Designing a minibinder against 3-oxoacyl-[acyl-carrier-protein] reductase

The target was a 3-oxoacyl-[acyl-carrier-protein] reductase from the Terrabacteria group, an enzyme of fatty acid synthesis. The sequence used may be only one domain of it.

Target sequence: MRKQEYGKIVNISSTSSWGNMGQANYSAAKTGVIGLTRTLAKENGAKNITVNAIAPGQIDTDMTRNIPENIKMMGIMLTPAGRMGNPSEVASVVSFLASDDSSFVNGECISVSGGFLMP

Starting binder, 67 residues: PIEEILKQAEPELPEMDPDDAELLKAILKALAKRPNVKGHILIIIFEDSIVIIKLGKDWTIRVRKRN

The predicted pose of the binder on its target:
């Protein structure tokens, strides 16, 4: 990253249990990612490196398509947008954080969740 | 070209959680469409893996396990 190239670090909170994600698990994963993100942002702030995070909500993946419909509906009911998100919707935010369009965004966590766990 | 990028990434995907791999493919597609990402080194940190992408003239994609 030091050879006149710009560096971008994007931390993504756990996706390993999207189908089983509860509010407590979501909050815990988000909190851990925020701590790491802030530490890395401070360590790299003078080096043309930004460090940010994404906290995805309930995302429609091959894994979540196989869970029972009533469990999926529970997650949707907890999501003000009234639906699951698509991987492409998370990816768009990651691509923004990877680009020069976000050059002054540093040490932030963006929930891409349809409002699933609003503080 | 996105097809060549995805072909480069495919050998790395089995080391990843399947949900993370699906998301990574979506991220690569989004990056391929975005005009102002060239010249960056992008590090994506998942729970169990780290993805290092060099976004030069030719992309390089490497995956390492975190734990």
């Amino acid at each position: 990253m030091r050879k006149q190239e710009y560096g971008k670090i994007v931390n993504i909170s756990s996706t390993s249990s999207w189908g089983n994600m509860g509010q407590a698990n979501y909050s815990a994963a988000k909190t851990g990612v925020i701590g790491l993100t802030r530490t890395l942002a401070k360590e790299n702030g003078a080096k043309n490196i930004t460090v940010n995070a994404i906290a995805p909500g309930q995302i429609d993946t091959d894994m979540t398509r196989n869970i029972p419909e009533n469990i999926k509906m529970m997650g949707i009911m907890l999501t003000p947008a009234g639906r699951m998100g698509n991987p492409s919707e998370v990816a768009s935010v990651v691509s923004f954080l990877a680009s020069d369009d976000s050059s002054f965004v540093n040490g932030e966590c963006i929930s891409v969740s349809g409002g699933f766990l609003m503080p | 070209p996105i097809e060549e990028i995805l072909k480069q990434a495919e050998p790395e995907l089995p080391e990843m959680d399947p949900d993370d791999a699906e998301l990574l493919k979506a991220i690569l597609k989004a990056l391929a469409k975005r005009p102002n990402v060239k010249g960056h080194i992008l590090i994506i940190i998942f729970e169990d893996s780290i993805v290092i992408i060099k976004l030069g003239k030719d992309w390089t994609i490497r995956v390492r396990k975190r734990n």

The site on the target took in a strand from Gly7 to Ile12, a helix from Pro87 to Ala98, the loop after it carrying Asp100 and Asp101, and patches around Thr15 and Thr61. The binder paired its first strand with the target's strand and laid its second helix against the target's helix, with a loop connecting the two.

All structures and outcomes here were computed, and none was measured in an assay. Each candidate carried one or more replacements in the binder and was compared with the template, the best design up to that point.

Swapped into the starting template, Lys54His did not alter predicted binding. On the binder's second strand, lysine had only grazed target Glu5, and histidine hydrogen-bonded to it. Binder Arg34 meanwhile lost a hydrogen bond to target Ser95, and the template stayed as it was.

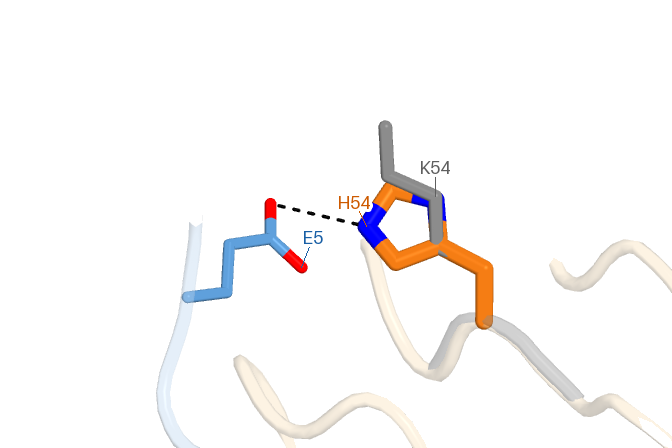
Lys54His beside target Glu5, with the old side chain in gray, the new one in orange and target residues in blue. Dashes in these pictures mark polar contacts in a single prediction; the text follows the consensus of the predictions, so the two can differ.

Ile27Val was a probable wash. Both side chains packed from the second helix against target Ala91 and Val94, so isoleucine's extra carbon seemed dispensable. The template kept isoleucine.

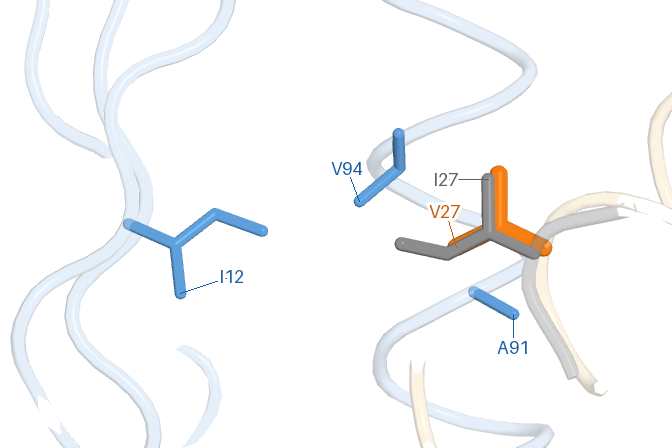
Ile27Val with target Ile12, Ala91 and Val94.

In the Asn36Gly variant, the binder's modelled hold was stronger, and this became the template. The loop position gave up a hydrogen bond to target Asp101 but kept its backbone bond to Asp100, while binder Arg34 lost its hydrogen bonds to target Ser95 and Ser99. Those losses did not explain the gain. Glycine may have let the loop bend more comfortably.

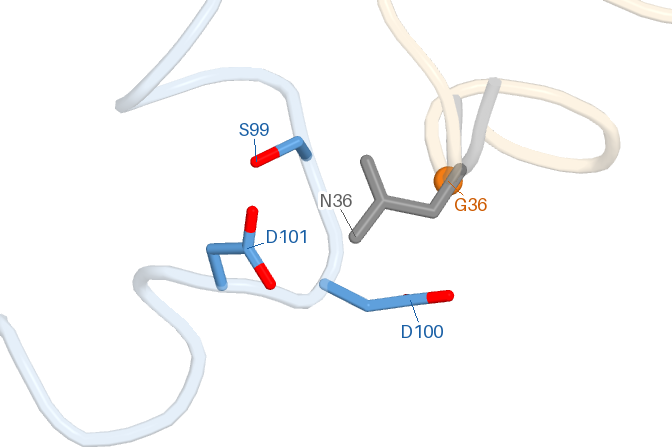
Asn36Gly with target Ser99, Asp100 and Asp101.

The His40Lys substitution was neutral for predicted affinity and was not adopted. On the first strand, histidine had packed on target Tyr6, Lys8, Ser99 and Asp100 and hydrogen-bonded to Asp100 and the Ala98 backbone. Lysine kept the Tyr6 and Lys8 packing and formed a salt bridge with Asp100, apparently an even trade.

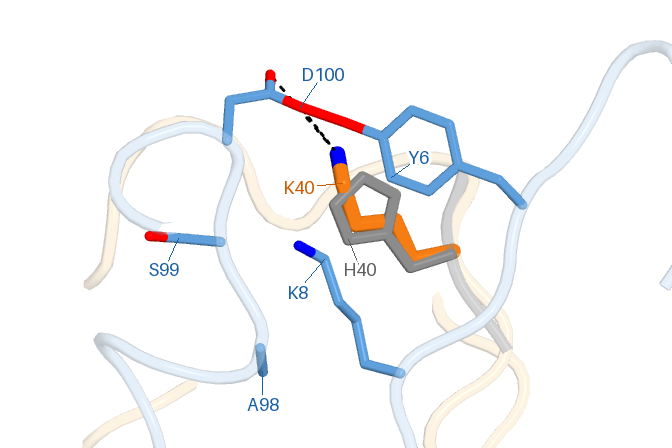
His40Lys with target Tyr6, Lys8, Ala98, Ser99 and Asp100.

Predicted binding after Ala26Glu + Ile27Thr + His40Lys + Ile45Arg was better than the template's, and all four were carried forward. In the binder's helix, Glu26 still packed on target Pro87, and Thr27 kept Val94 but let go of Ala91. Lys40 again paired with target Asp100. Arg45 preserved the strand's backbone bonds to target Val10 and Ile12 and its packing on Ile9 and Asn11, adding a hydrogen bond to Asn11. That bond may have helped, but no single replacement could be credited.

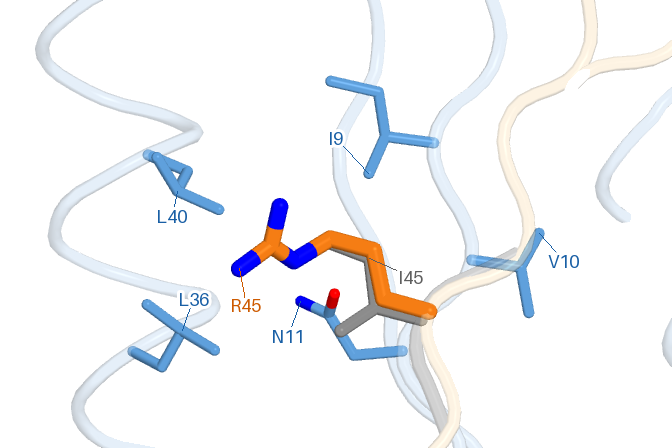
Ile45Arg with target Ile9, Val10, Asn11, Leu36 and Leu40.

Introduced into the new template, Arg34Met severely impaired computed binding and was dropped. This loop arginine had packed on target Ser95, Phe96 and Ser99 and made a salt bridge with Asp101. Methionine kept only the serine contacts, and binder Gly36 lost its backbone bond to target Asp100. The positive charge probably anchored the loop.

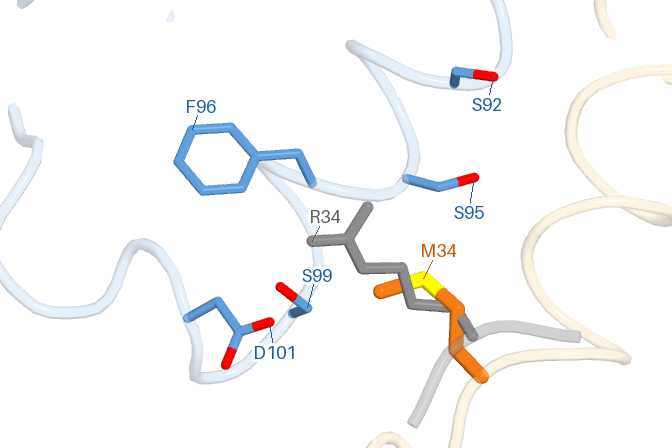
Arg34Met with target Ser92, Ser95, Phe96, Ser99 and Asp101.

Lys7Arg + Arg34Glu was a probable impairment and was set aside. Position 7, in the binder's first helix, had no steady target contact with either residue. Glu34 packed only on target Ser99 and put a negative charge near Asp101, making repulsion in place of the salt bridge the likelier cause.

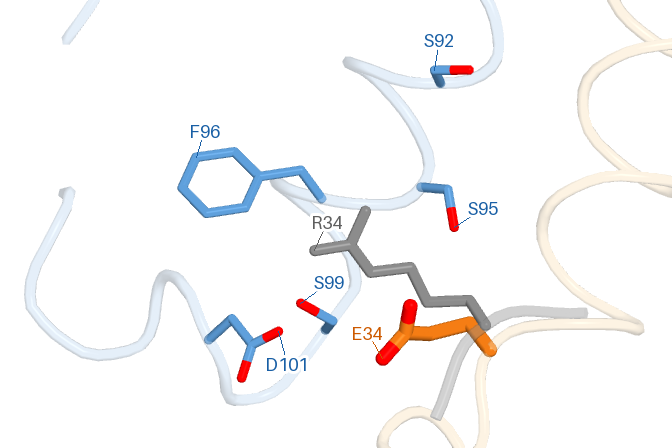
Arg34Glu with target Ser92, Ser95, Phe96, Ser99 and Asp101.

With Leu23Ile + Arg34Glu, the modelled hold was weaker, so the template stood. In the binder's helix, Leu23 had packed on target Ile12, Val90 and Ala91, whereas isoleucine met Thr15 and Val90. Glu34 again sat close to target Asp101, the unfavorable pairing shared with the previous candidate.

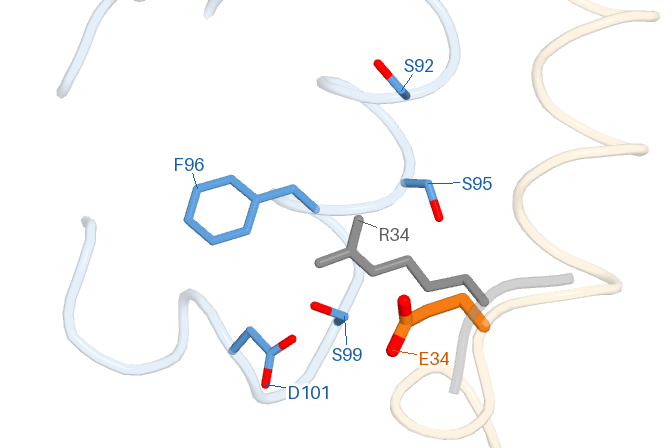
Arg34Glu, from the Leu23Ile + Arg34Glu candidate, with target Ser92, Ser95, Phe96, Ser99 and Asp101.

The Gly36Lys substitution reduced predicted affinity and was discarded. Despite the acidic target residues nearby, lysine found no steady partner, and the backbone bond to target Asp100 disappeared. Binder Ala30 also slipped off target Ala91. Since glycine had also outperformed asparagine, backbone shape seemed to matter more here than side-chain chemistry.

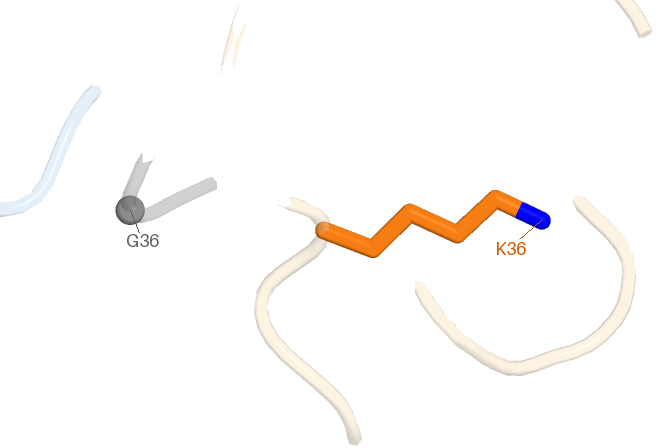
Gly36Lys, with the old binder laid onto the new pose and no target residue close enough to draw.

Computed binding after Leu23Met was on par with the template's, and leucine stayed. Methionine kept target Val90 but exchanged Ile12 and Ala91 for Trp18 and Pro87. This hydrophobic patch appeared to accept more than one shape.

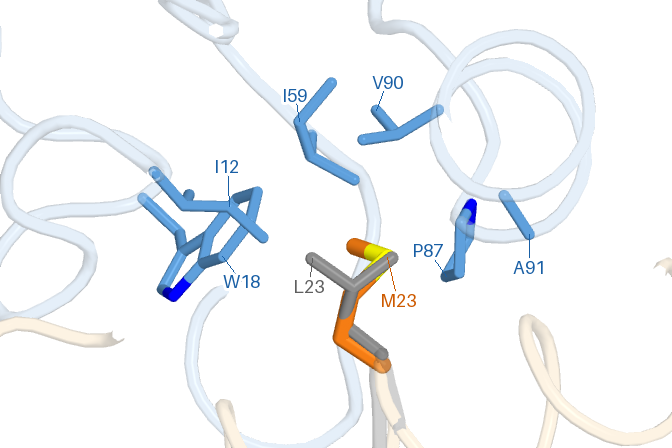
Leu23Met with target Ile12, Trp18, Ile59, Pro87, Val90 and Ala91.

Placed in the template, Gly39His + Ile41Met + Arg45Met + Glu47Arg impaired predicted binding and went no further. Along the binder's strand, position 39 still barely reached the target, and Met41 kept the backbone bonds to target Tyr6 and Lys8. Met45 lost the hydrogen bond to target Asn11, and Arg47, just past the strand, lost the one to Ser14. Binder Asp20 also released target Thr15. These polar losses may have added up.

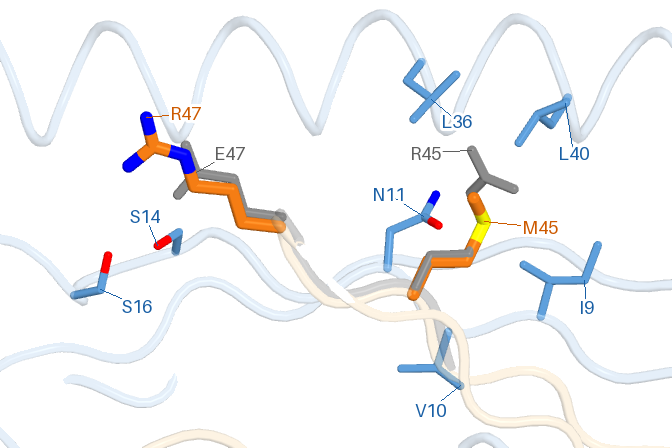
Arg45Met and Glu47Arg with target Ile9, Val10, Asn11, Ser14, Ser16, Leu36 and Leu40.

Arg34Lys came out as a probable wash, and arginine remained. Lysine lost the packing on target Phe96 but preserved the salt bridge with Asp101. Set beside methionine and glutamate, it suggested that charge was the main requirement.

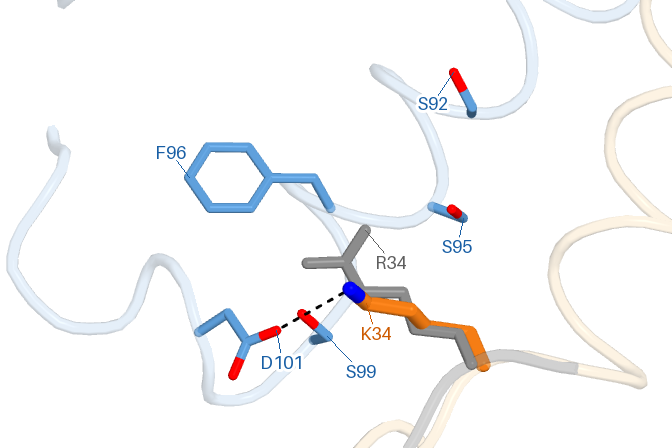
Arg34Lys with target Ser92, Ser95, Phe96, Ser99 and Asp101.

In the Val37Asn + Arg45Lys variant, the predicted hold was weaker, and neither replacement was kept. Valine had packed from the binder's loop on target Ser99, which asparagine only brushed, and binder Gly36 lost its bond to target Asp100. Lys45 maintained the strand pairing but not the hydrogen bond to target Asn11. Either change could have been responsible.

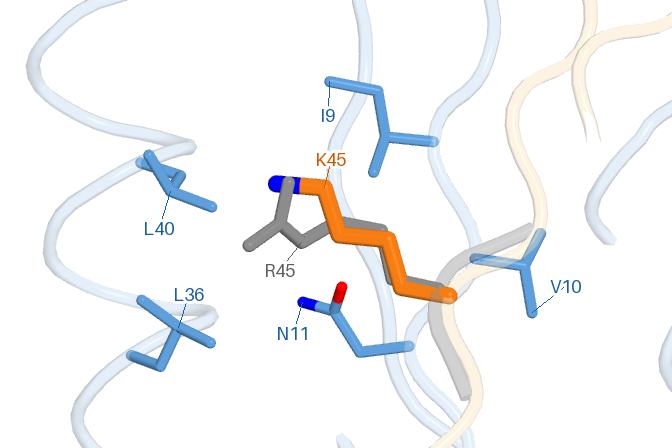
Arg45Lys with target Ile9, Val10, Asn11, Leu36 and Leu40.

The Thr27Ile + Arg34Asn + Lys40Arg + Glu47Gly combination lowered computed affinity and was passed over. Ile27 regained target Ala91, and Arg40 kept the salt bridge with Asp100. Asn34, however, traded the Asp101 salt bridge for hydrogen bonds to target Ser95, and Gly47 had no side chain to reach Ser14. Those were the likeliest costs.

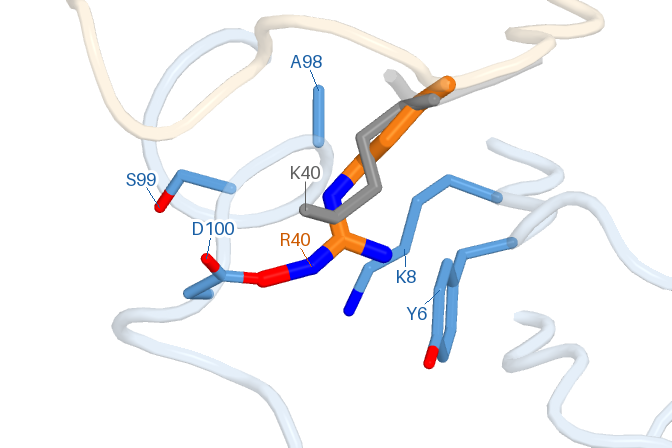
Lys40Arg with target Tyr6, Lys8, Ala98, Ser99 and Asp100.

Predicted binding after Leu6Met + Ile43Thr was better than the template's, and this candidate took its place. Position 6, in the first helix, had no steady target contact before or after. Like isoleucine, Thr43 packed on target Ile9 and made backbone bonds to Lys8 and Val10. Both residues are beta-branched and suit a strand, but the contacts left the gain unexplained.

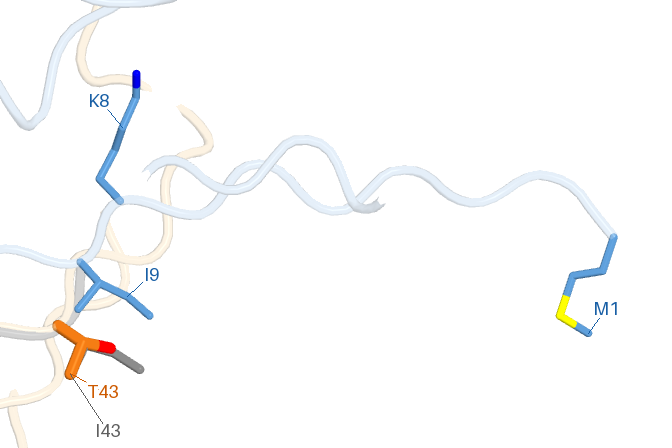
Ile43Thr with target Met1, Lys8 and Ile9.

Swapped into that template, Asp17Gln + Asp20Asn + Glu22Asp + Ile44Met sharply impaired modelled binding and was abandoned. Gln17 lost a faint touch on target Thr15 and Ser16, Asn20 lost the hydrogen bond to Thr15, and the shorter Asp22 no longer packed on Thr61. Met44 moved from target Ile12 to Val94. Binder Pro18 and Asp19 also lost contacts with target Met63 and Thr61 respectively, suggesting that the start of the second helix had loosened.

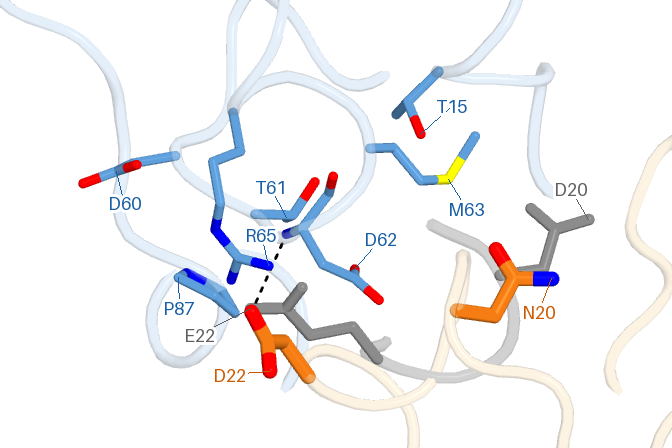
Glu22Asp and Asp20Asn with target Thr15, Asp60, Thr61, Asp62, Met63, Arg65 and Pro87.

Arg45Pro + Glu47Leu was a probable impairment, and a large one, so it was rejected. No reliable pose emerged, leaving no new contacts to read. Proline lacks the backbone NH used in strand pairing and plausibly disrupted the bonds to target Val10 and Ile12. Leucine also could not supply glutamate's hydrogen bond to target Ser14.

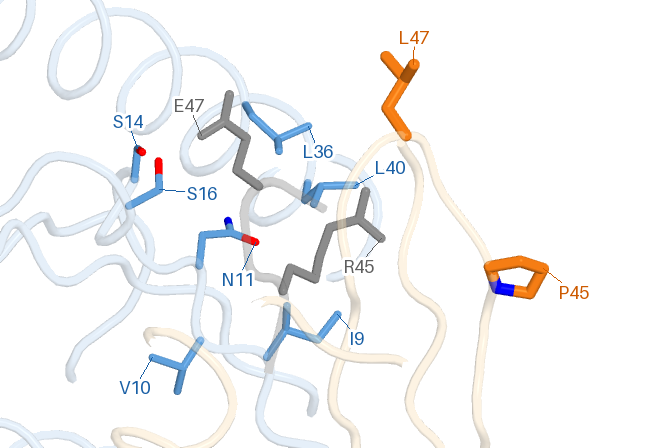
Arg45Pro and Glu47Leu, laid onto the earlier design's pose, with target Ile9, Val10, Asn11, Ser14, Ser16, Leu36 and Leu40.

With Asp20Glu + Leu31Phe + Pro35His + Ile41Leu, the computed hold was far weaker, and the template was retained. Glu20 packed on target Thr15 without aspartate's hydrogen bond, and the bulkier Phe31 touched Ala98 as well as Ser95. His35 lost proline's slight contact with target Ser99, while Leu41 kept the strand pairing. Binder Gly36 lost its bond to target Asp100, so a disturbed loop may have contributed.

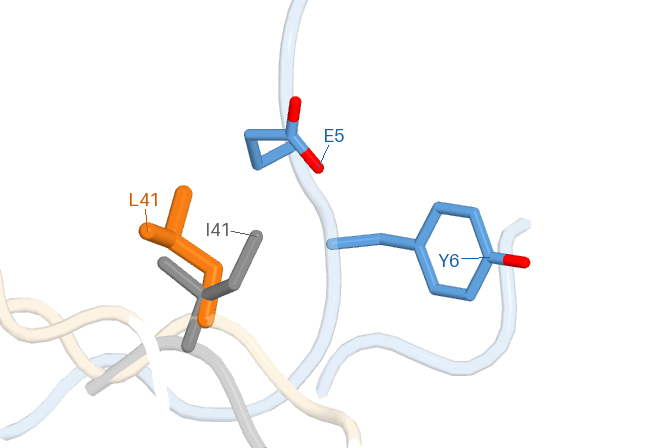
Ile41Leu with target Glu5 and Tyr6.

The Ile2Leu + Leu23Ile pair was neutral for predicted affinity and was not taken up. Position 2, in the first helix, made no steady target contact either way. Ile23 kept target Val90 but lost Trp18 and Ala91, while binder Ile44 gained Val94. This tolerance pointed to Arg34Glu as the problem when it had accompanied Leu23Ile earlier.

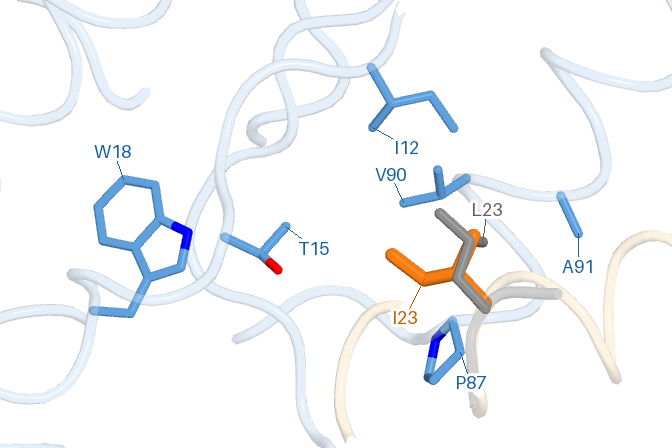
Leu23Ile with target Ile12, Thr15, Trp18, Pro87, Val90 and Ala91.

The best design overall carried Leu6Met + Ala26Glu + Ile27Thr + Asn36Gly + His40Lys + Ile43Thr + Ile45Arg. It was predicted to bind far better than the starting binder, with a confidently modelled interface.

Final sequence: PIEEIMKQAEPELPEMDPDDAELLKETLKALAKRPGVKGKILTIRFEDSIVIIKLGKDWTIRVRKRN

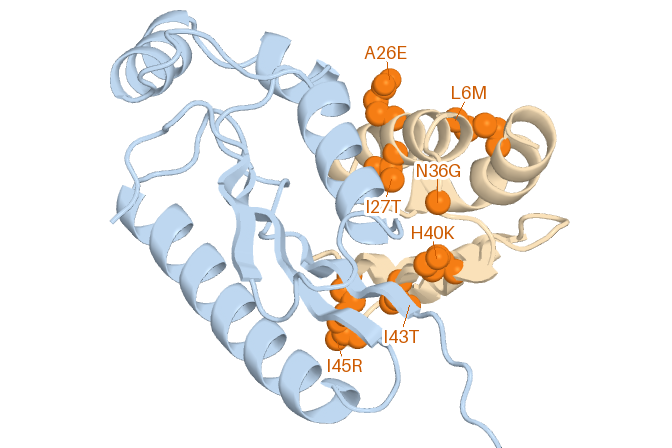
The final complex, with the target in pale blue, the binder in pale orange and the side chains that differ from the start as orange spheres.

For this target, the predictions favored a binder strand whose positions 41, 43 and 45 paired with the backbone from target Tyr6 to Ile12. In the binder's loop, they favored arginine or lysine at 34, facing target Asp101, and glycine at 36, bonded to Asp100. Histidine or lysine served at binder position 40. Against the target's helix, medium-sized hydrophobic side chains suited binder position 23, and 27 accepted isoleucine, valine or, alongside other changes, threonine.

With less certainty, since these positions changed only in groups, the predictions favored binder Asp20, Arg45 and Glu47 as hydrogen-bond partners for target Thr15, Asn11 and Ser14. They argued against a neutral or acidic residue at binder position 34, lysine at 36, proline in the pairing strand, and changes that pulled the start of the second helix away from target Thr61 and Met63.